# Side-chain swaps in an antibody Fv against an archaeal RNA-binding protein

The target is an RNA-binding protein from Archaea: MVMPLNVLEKSVNKRIHLLLKDNRQLEGKLVGYDDYMNMVLEDTEETKDEQVRRIGTVVLRGNNVVAIVPR

The starting Fv, with heavy (H:) and light (L:) chains each numbered sequentially, is: VH: QVQLQQSGPRLVRPSQTLSLTCAISGDSVSNTDGYWNWIRQSPSRGLEWLGYTHYLDEWKNDYAVSVKSRITVNPDTSRNQFTLQLNSVTPEDTALYYCARNILLGPLDYWGQGTLVTVSS VL: QSALTQPASVSGSPGQSITISCTGTSSDIGFDWLVSWYQQHPDKAPKVLLYYVKKRASGVSSRFSGSKSGNTASLTISGLQAEDQADYHCSSYLSMNAWVFGGGTKLTVL

Predicted starting complex, target first:
Amino acid sequence: MVMPLNVLEKSVNKRIHLLLKDNRQLEGKLVGYDDYMNMVLEDTEETKDEQVRRIGTVVLRGNNVVAIVPR
Amino acid sequence: QVQLQQSGPRLVRPSQTLSLTCAISGDSVSNTDGYWNWIRQSPSRGLEWLGYTHYLDEWKNDYAVSVKSRITVNPDTSRNQFTLQLNSVTPEDTALYYCARNILLGPLDYWGQGTLVTVSS
Amino acid sequence: QSALTQPASVSGSPGQSITISCTGTSSDIGFDWLVSWYQQHPDKAPKVLLYYVKKRASGVSSRFSGSKSGNTASLTISGLQAEDQADYHCSSYLSMNAWVFGGGTKLTVL
């Protein structure tokens, strides 16, 4: 598990997998980010309690992210 | 709808402090998604971002390297506005100054009307 | 010096398509970021056209489209109209959450 900004830099335009503090998982295409690890994802799927939803474009606050799994 | 209204003097003498105010309606300066920016425009440098103030748990600022030693951007929650203070101005600070908002990672979606500030003796 | 390079001017005739480029000139800028485009008519503040590379702002005509390949973003205006004559600015974040703007492109409609 790696959290540094250089992982995000290398992941732009690729799908990434995120674990959130509230136990949701997000997988989507990383469009951009900032130095606080706030992110924009496109074509995003949310998994909560094994239920998957397609939620499209998401702006995500970095302080909700527990882990980033690069692809 | 969000509107940004600028005010402040149009002529400033060299070595003085440039002070501008941006009043907000339709949003709050303490909106945790909002970033409250100052941007200036001149023929020689085009659009140039100067800095912002932003509230998330505390007030945070970031400033362009070119002005970082001279700039302060302050919120005023009681009047729902934010200010630019740029110290020790020179004629190179002559520009059209804008305030503008962006929502977290979003574009600069609302702009003030602009204030042309001339720095000269 | 802007980290984003735009052509100084572009021209086209009504009904044609034109493209304005915006190229990142430094790896430290990280042009893989959130590219936005602004239209500015004379004596007016800039107005957002596109953000997140290709997403149109509310009320913006589908004649405006955006793309990005490598370090170059492009704004394309199809079906050029006289009112499209304006200055166009690209912008992006740096990794340290600072805005940068391109130098701007003056579009002349012939």

All structures and binding effects here come from computation, not from measurement.

## L:Trp33 to Phe and L:Asn97 to Gly

In the starting design, the first parent, L:Trp33 in CDR-L1 rests against target Tyr33, while L:Asn97 in CDR-L3 grazes target Asp34, Asp35 and Tyr36. Does swapping them for Phe and Gly reduce binding?

Yes, it reduces predicted binding, and the parent stays. The variant cannot be placed reliably on the target, so its contacts offer no explanation.

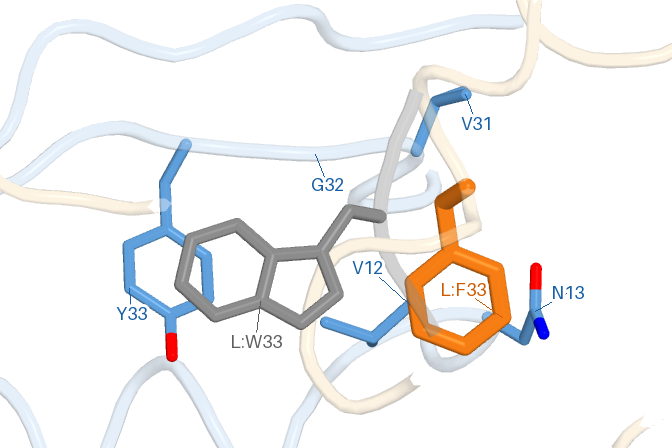
L:Trp33 to Phe, laid onto the parent's pose, with the old side chain gray, the new one orange and target residues including Val31 and Tyr33 blue. Dashes in these pictures mark polar contacts in a single prediction; a bond that most other predictions lack is treated as absent in the text.

## H:Leu105 to Trp, L:Trp33 to Leu and L:Met96 to Lys

H:Leu105 in CDR-H3 nestles among target Asp34, Asn38, Met39 and Val40. L:Trp33 meets target Tyr33, and L:Met96 brushes target Asp35. Do Trp, Leu and Lys, respectively, weaken or strengthen the grip?

They are predicted to weaken it, and no dependable binding arrangement emerges. Trp may be too bulky for the leucine's site, but the three effects cannot be separated.

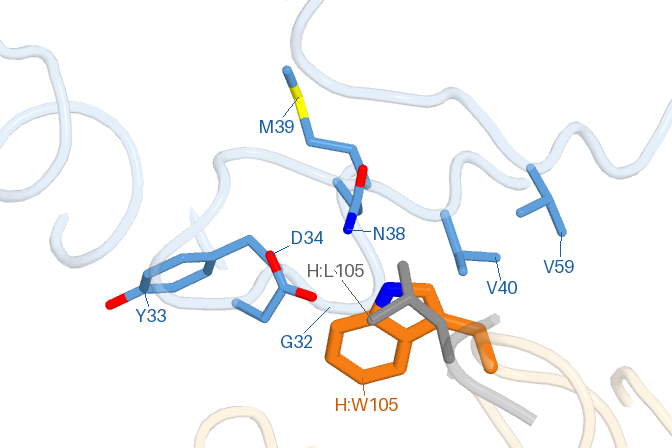
H:Leu105 to Trp beside target Asp34, Asn38, Met39 and Val40.

## L:Trp33 to Asn

L:Trp33 leans its large ring on target Tyr33. Does swapping it for Asn reduce affinity?

No, it raises predicted affinity greatly, and this variant becomes the parent. L:Asn33 hydrogen-bonds to target Asn13 and lies against target Val31, bonding to that residue's backbone through both its own backbone and its side chain. Neighboring L:Asp32 gains contact with target Gly32 and a hydrogen bond to the backbone of target Tyr33. The small amide probably lets the loop settle along the target strand and satisfy its exposed polar groups.

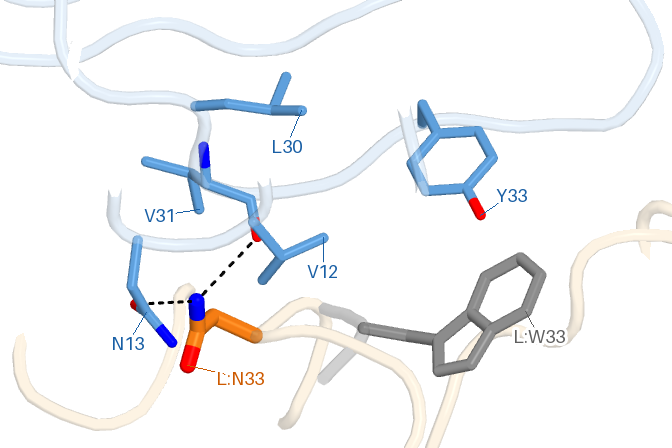
L:Trp33 to Asn with target Asn13, Val31 and Tyr33.

## H:Leu56 to Gln and H:Leu105 to Tyr

H:Leu56 in CDR-H2 touches target Arg61, and H:Leu105 sits against target Asp34, Asn38, Met39 and Val40. If they became Gln and Tyr, would binding suffer?

Yes, predicted binding would suffer badly. The modelled complex is too uncertain to read. This is another aromatic ring at H:105 in a poorer variant, which suggests crowding, although the swap at H:56 could also be responsible.

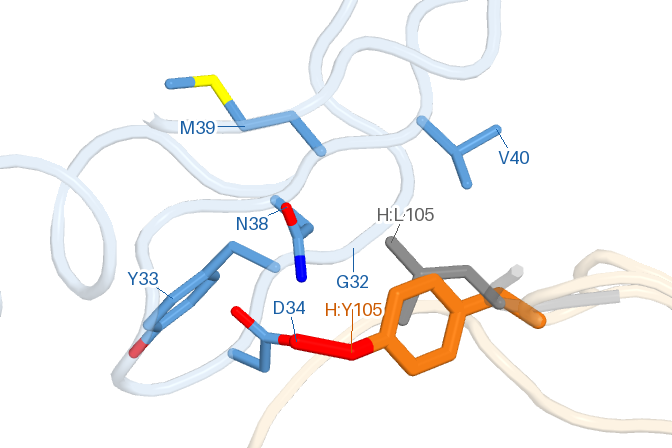
H:Leu105 to Tyr among target Asp34, Asn38, Met39 and Val40.

## L:Phe31 to Trp

L:Phe31 in CDR-L1 lies against target Tyr33. Does enlarging it to Trp compromise recognition?

Yes, modelled recognition is compromised. Trp still meets target Tyr33, and L:Ser95 even gains a hydrogen bond to target Asp35, so the contacts do not explain the decline.

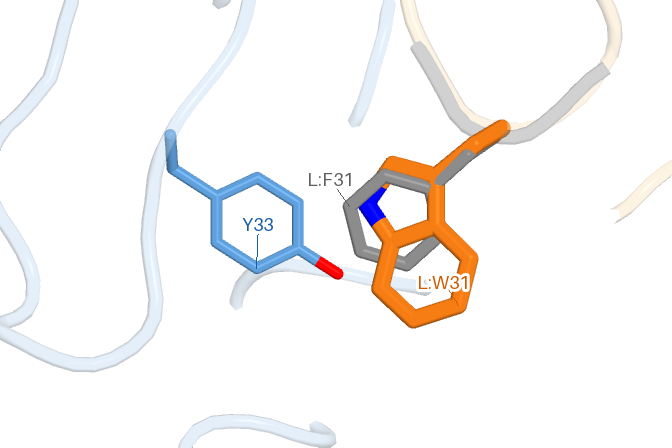
L:Phe31 to Trp next to target Tyr33.

## H:Tyr35 to Trp and L:Tyr52 to Asn

H:Tyr35 in CDR-H1 has no lasting contact with the target, whereas L:Tyr52 in CDR-L2 covers target Val31, Val40 and Thr57. Is a variant with Trp and Asn in their places better, worse or the same as the parent?

Far worse, by prediction, and its position on the target is uncertain. Asn may be too small and polar to cover the valines, or the added Trp may disturb the binder's own loops.

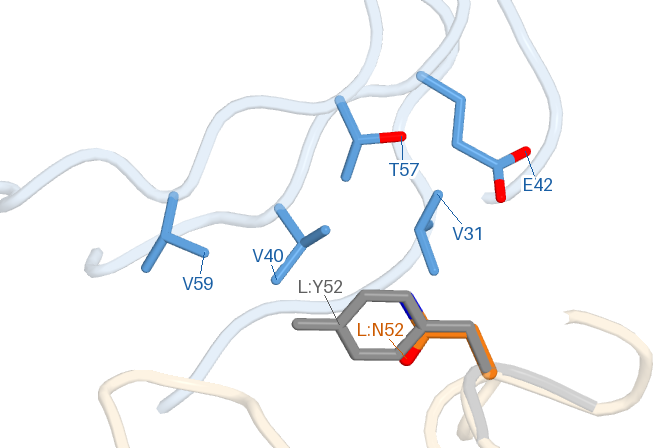
L:Tyr52 to Asn, laid onto the parent's pose, near target Val31, Val40 and Thr57.

## H:Leu104 to Val and L:Ser95 to Asn

H:Leu104 in CDR-H3 contacts target Asn38, Val59 and Arg61, while L:Ser95 in CDR-L3 bonds backbone to backbone with target Asp35. Does swapping them for Val and Asn reduce binding?

No, it increases predicted binding, and both swaps pass into the new parent. H:Val104 keeps target Asn38 and Arg61. L:Asn95 retains the backbone bond, fits against target Asp34 and Asp35, and adds a hydrogen bond to the latter. Elsewhere, H:Leu105 reaches target Tyr33 and L:Asn97 bonds to target Asp34, while H:Leu56 leaves target Arg61. Both loops may seat more closely, though this variant cannot show which swap matters.

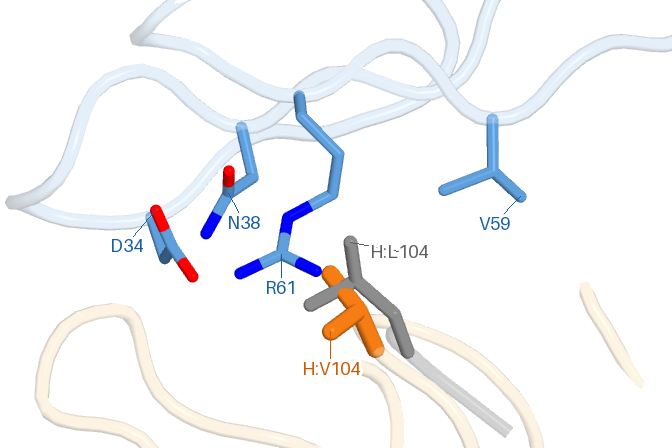
H:Leu104 to Val with target Asn38, Val59 and Arg61.

## H:Val104 to Leu and L:Asp32 to Asn

H:Val104 touches target Asn38 and Arg61. L:Asp32 lies against target Val12 and Gly32 and hydrogen-bonds to the backbone of target Tyr33. Do Leu and Asn here weaken or strengthen the grip?

They weaken the computed grip sharply. Leu regains target Val59, but L:Asn32 holds no steady contact. L:Asn33 loses its backbone pairing with target Val31, L:Phe31 leaves target Tyr33, and L:Tyr52 leaves target Thr57. The carboxylate, a stronger hydrogen-bond acceptor than an amide, may anchor CDR-L1, but either swap could contribute.

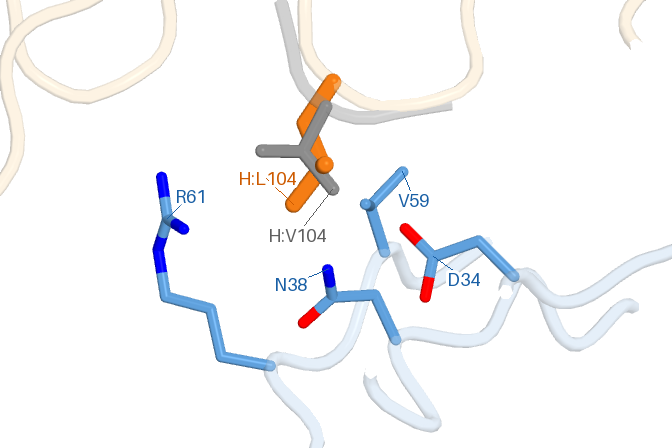
H:Val104 to Leu beside target Asn38, Val59 and Arg61.

## L:Asp32 to Ile, L:Asn95 to Ser and L:Met96 to Ser

L:Asp32 bonds to the backbone of target Tyr33, L:Asn95 engages target Asp34 and Asp35, and L:Met96 just reaches the latter. Does putting in Ile, Ser and Ser reduce affinity?

Yes, expected affinity falls. The serines preserve most of the local contacts, including the hydrogen bonds to target Asp35, but L:Ile32 disengages. Again L:Phe31 loses target Tyr33, and L:Asn33 its backbone pairing with target Val31. An Ile side chain cannot accept a hydrogen bond, which fits an anchoring role for Asp without isolating it.

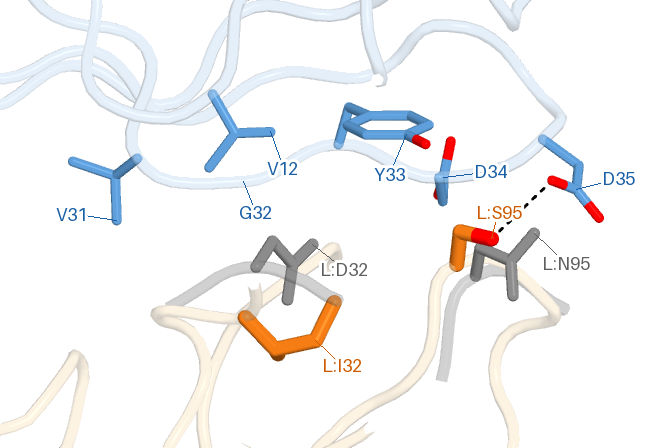
L:Asn95 to Ser and L:Asp32 to Ile with target Val12, Gly32, Tyr33 and Asp35.

## H:His54 to Asp and L:Asn95 to Lys

H:His54 in CDR-H2 makes no consistent target contact, while L:Asn95 bonds to target Asp35 through backbone and side chain. If they became Asp and Lys, would binding suffer?

Yes, modelled binding would suffer severely. H:Asp54 remains unengaged, and L:Lys95 gives up target Asp34 and Asp35 for a hydrogen bond to the backbone of target Tyr33. L:Asn97 loses its bond to target Asp34, while L:Phe31 picks up target Glu9. Despite its complementary charge, Lys may be too long for this spot, though the new Asp could share the blame.

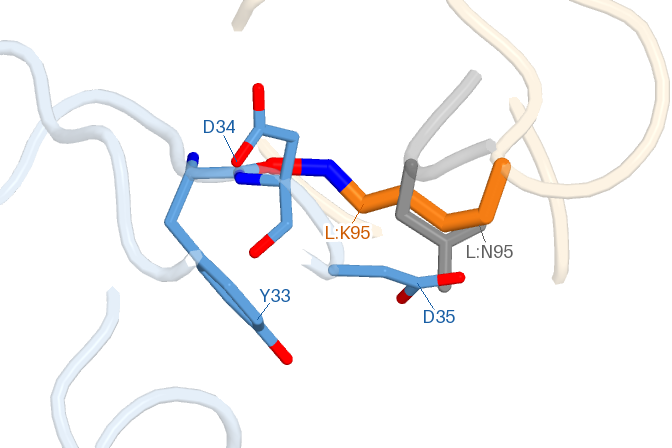
L:Asn95 to Lys near target Tyr33, Asp34 and Asp35.

## H:Val104 to Leu

H:Val104 sits against target Asn38 and Arg61. Does returning it to Leu, with nothing else changed, compromise recognition?

Yes, predicted recognition is poorer. Leu adds target Val59, but neighboring H:Leu105 loses target Tyr33. This isolates a benefit of Val, whose shorter side chain probably leaves its neighbor better seated.

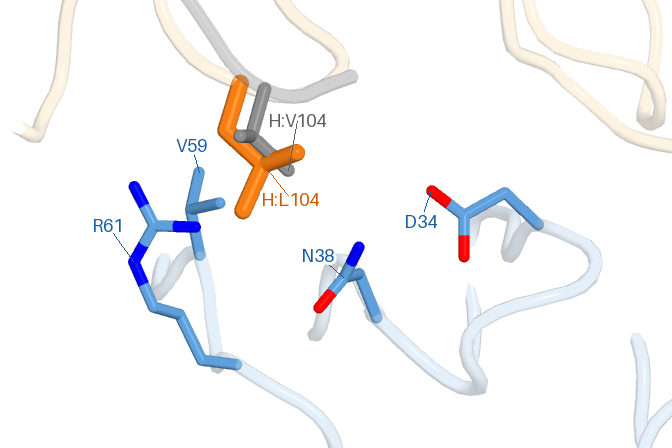
H:Val104 to Leu with target Asp34, Asn38, Val59 and Arg61.

## L:Met96 to Ser

L:Met96 only skims target Asp35. Is the Ser variant better, worse or the same as the parent for binding?

About the same, as computed, so the parent is kept. Ser touches target Asp35 just as lightly, suggesting that the long methionine adds little at this edge of the interface.

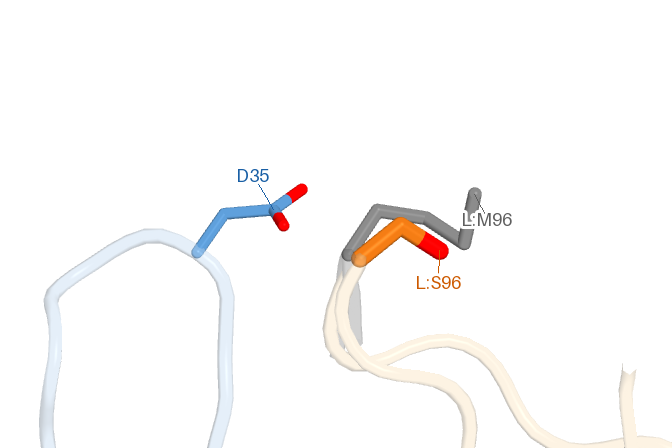
L:Met96 to Ser beside target Asp35.

## L:Asn95 to Ser

L:Asn95 rests on target Asp34 and Asp35 and hydrogen-bonds to the latter. Does swapping it for Ser reduce binding?

No, predicted binding roughly holds, and the parent is unchanged. Ser loses some packing on target Asp35 but keeps the hydrogen bonds to it and the contact with target Asp34. A small hydroxyl apparently serves about as well as the amide.

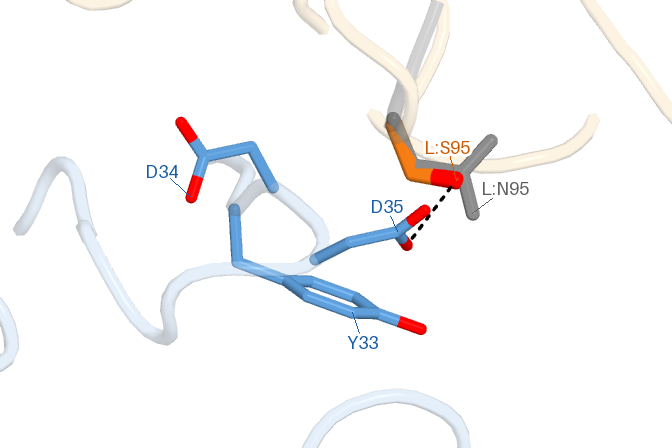
L:Asn95 to Ser with target Tyr33, Asp34 and Asp35.

## L:Tyr52 to Phe

L:Tyr52 spreads across target Val31, Val40 and Thr57. Does Phe, which lacks only the hydroxyl, weaken or strengthen the grip?

It weakens the predicted grip greatly. The ring meets the same target residues, while L:Asn97 loses its hydrogen bond to target Asp34. The hydroxyl may help position the binder's loops, but the contacts do not account for so large an effect.

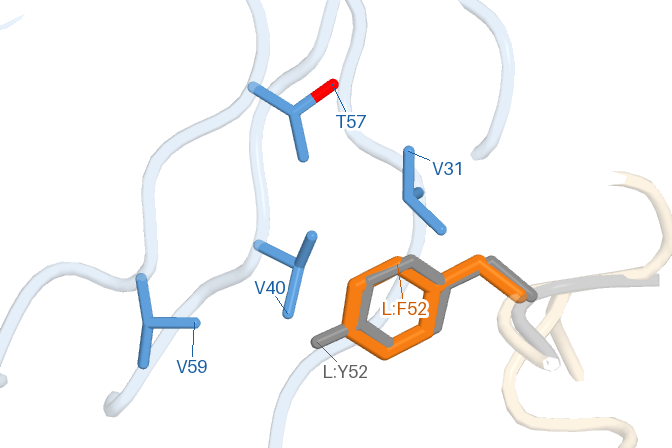
L:Tyr52 to Phe over target Val31, Val40 and Thr57.

## L:Phe31 to Arg, L:Asn95 to Ser and L:Met96 to Ser

L:Phe31 leans on target Tyr33, L:Asn95 bonds to target Asp35, and L:Met96 grazes that same aspartate. Does swapping them for Arg, Ser and Ser reduce affinity?

No, it raises predicted affinity, and all three swaps carry forward. L:Arg31 replaces ring packing with a hydrogen bond to the backbone of target Tyr33, while the serines behave as they do singly. Each serine alone changes little, which hints at a role for Arg, whose charge may also suit the nearby target aspartates. Arg is not tried alone, however, so the gain belongs to the combination.

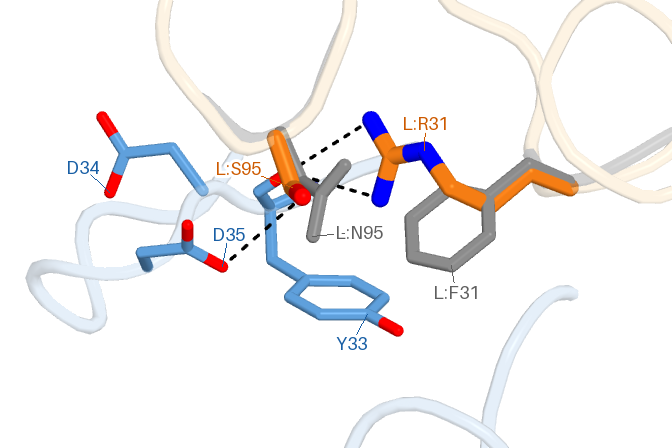
L:Asn95 to Ser and L:Phe31 to Arg beside target Tyr33, Asp34 and Asp35.

## L:Ser95 to Gly

L:Ser95 touches target Asp34 and bonds to target Asp35 through both backbone and hydroxyl. If it became Gly, would binding suffer?

No, it is expected to hold about steady, and the parent keeps Ser. Gly retains only the backbone bond, while L:Arg31 gains packing against target Tyr33. The backbone pairing may therefore matter more here than the side chain.

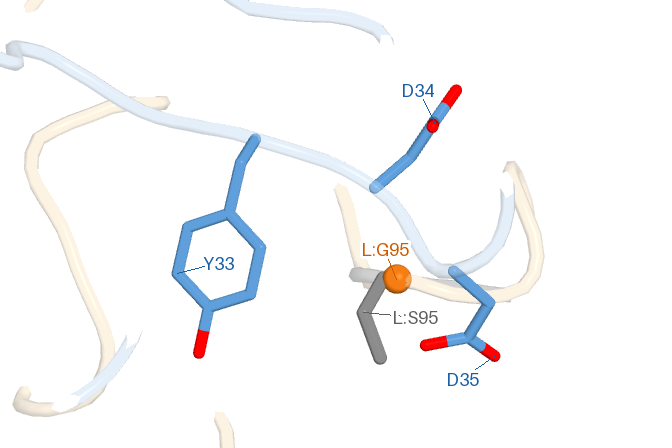
L:Ser95 to Gly near target Tyr33, Asp34 and Asp35.

## H:His54 to Val and L:Asn97 to Gln

H:His54 now brushes target Arg61, and L:Asn97 hydrogen-bonds to target Asp34. Does swapping them for Val and Gln compromise recognition?

Yes, computed recognition declines. H:Val54 has no stable contact. L:Gln97 keeps the bond, but L:Ser95 loses its packing on target Asp34 and its backbone pairing with target Asp35, and H:Lys60 loses a hydrogen bond to target Tyr36. The longer amide may push CDR-L3 outward, or Val may shift CDR-H2.

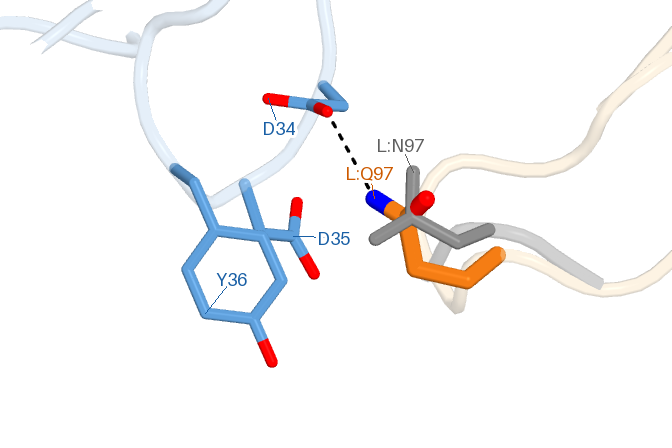
L:Asn97 to Gln with target Asp34, Asp35 and Tyr36.

## Which design ranks highest?

The best design carries H:Leu104 to Val, L:Phe31 to Arg, L:Trp33 to Asn and L:Met96 to Ser, with L:95 back at its original Ser. It is predicted to bind far better than the start, and its interface is modelled with confidence.

Its sequence is: VH: QVQLQQSGPRLVRPSQTLSLTCAISGDSVSNTDGYWNWIRQSPSRGLEWLGYTHYLDEWKNDYAVSVKSRITVNPDTSRNQFTLQLNSVTPEDTALYYCARNIVLGPLDYWGQGTLVTVSS VL: QSALTQPASVSGSPGQSITISCTGTSSDIGRDNLVSWYQQHPDKAPKVLLYYVKKRASGVSSRFSGSKSGNTASLTISGLQAEDQADYHCSSYLSSNAWVFGGGTKLTVL

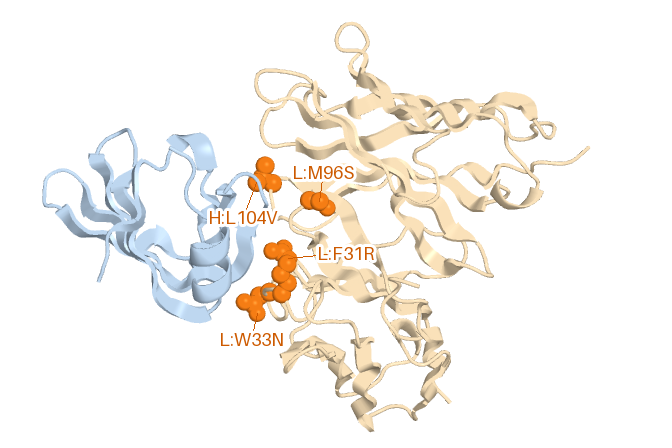
The whole final complex, with the target pale blue, the binder pale orange and side chains that differ from the start as orange spheres.

## What does this target want from a binder?

The predictions favor a polar CDR-L1 that hydrogen-bonds to the target backbone at Val31 and Tyr33. Asn at L:33 has the clearest support, with Asp at L:32 and Arg at L:31 backed by combined swaps.

Over target Val31, Val40 and Thr57, they favor Tyr at L:52, hydroxyl included. Around target Asn38, they favor compact aliphatic residues, Val at H:104 beside Leu at H:105. At target Asp34 and Asp35, the best design uses Asn at L:97 and a small residue at L:95 that preserves backbone pairing, while L:96 accepts Met or Ser. H:Thr32 and H:Asp33 hold target Arg61 by a backbone hydrogen bond and a salt bridge, and H:Lys60 bonds to target Tyr36, though no variant probes these positions.

The predictions argue against Trp at L:31 or L:33, Phe at L:52 and Leu at H:104. Less certainly, because other swaps accompany them, they also disfavor aromatic rings at H:105, Lys at L:95, and replacing L:Asp32 or L:Asn97.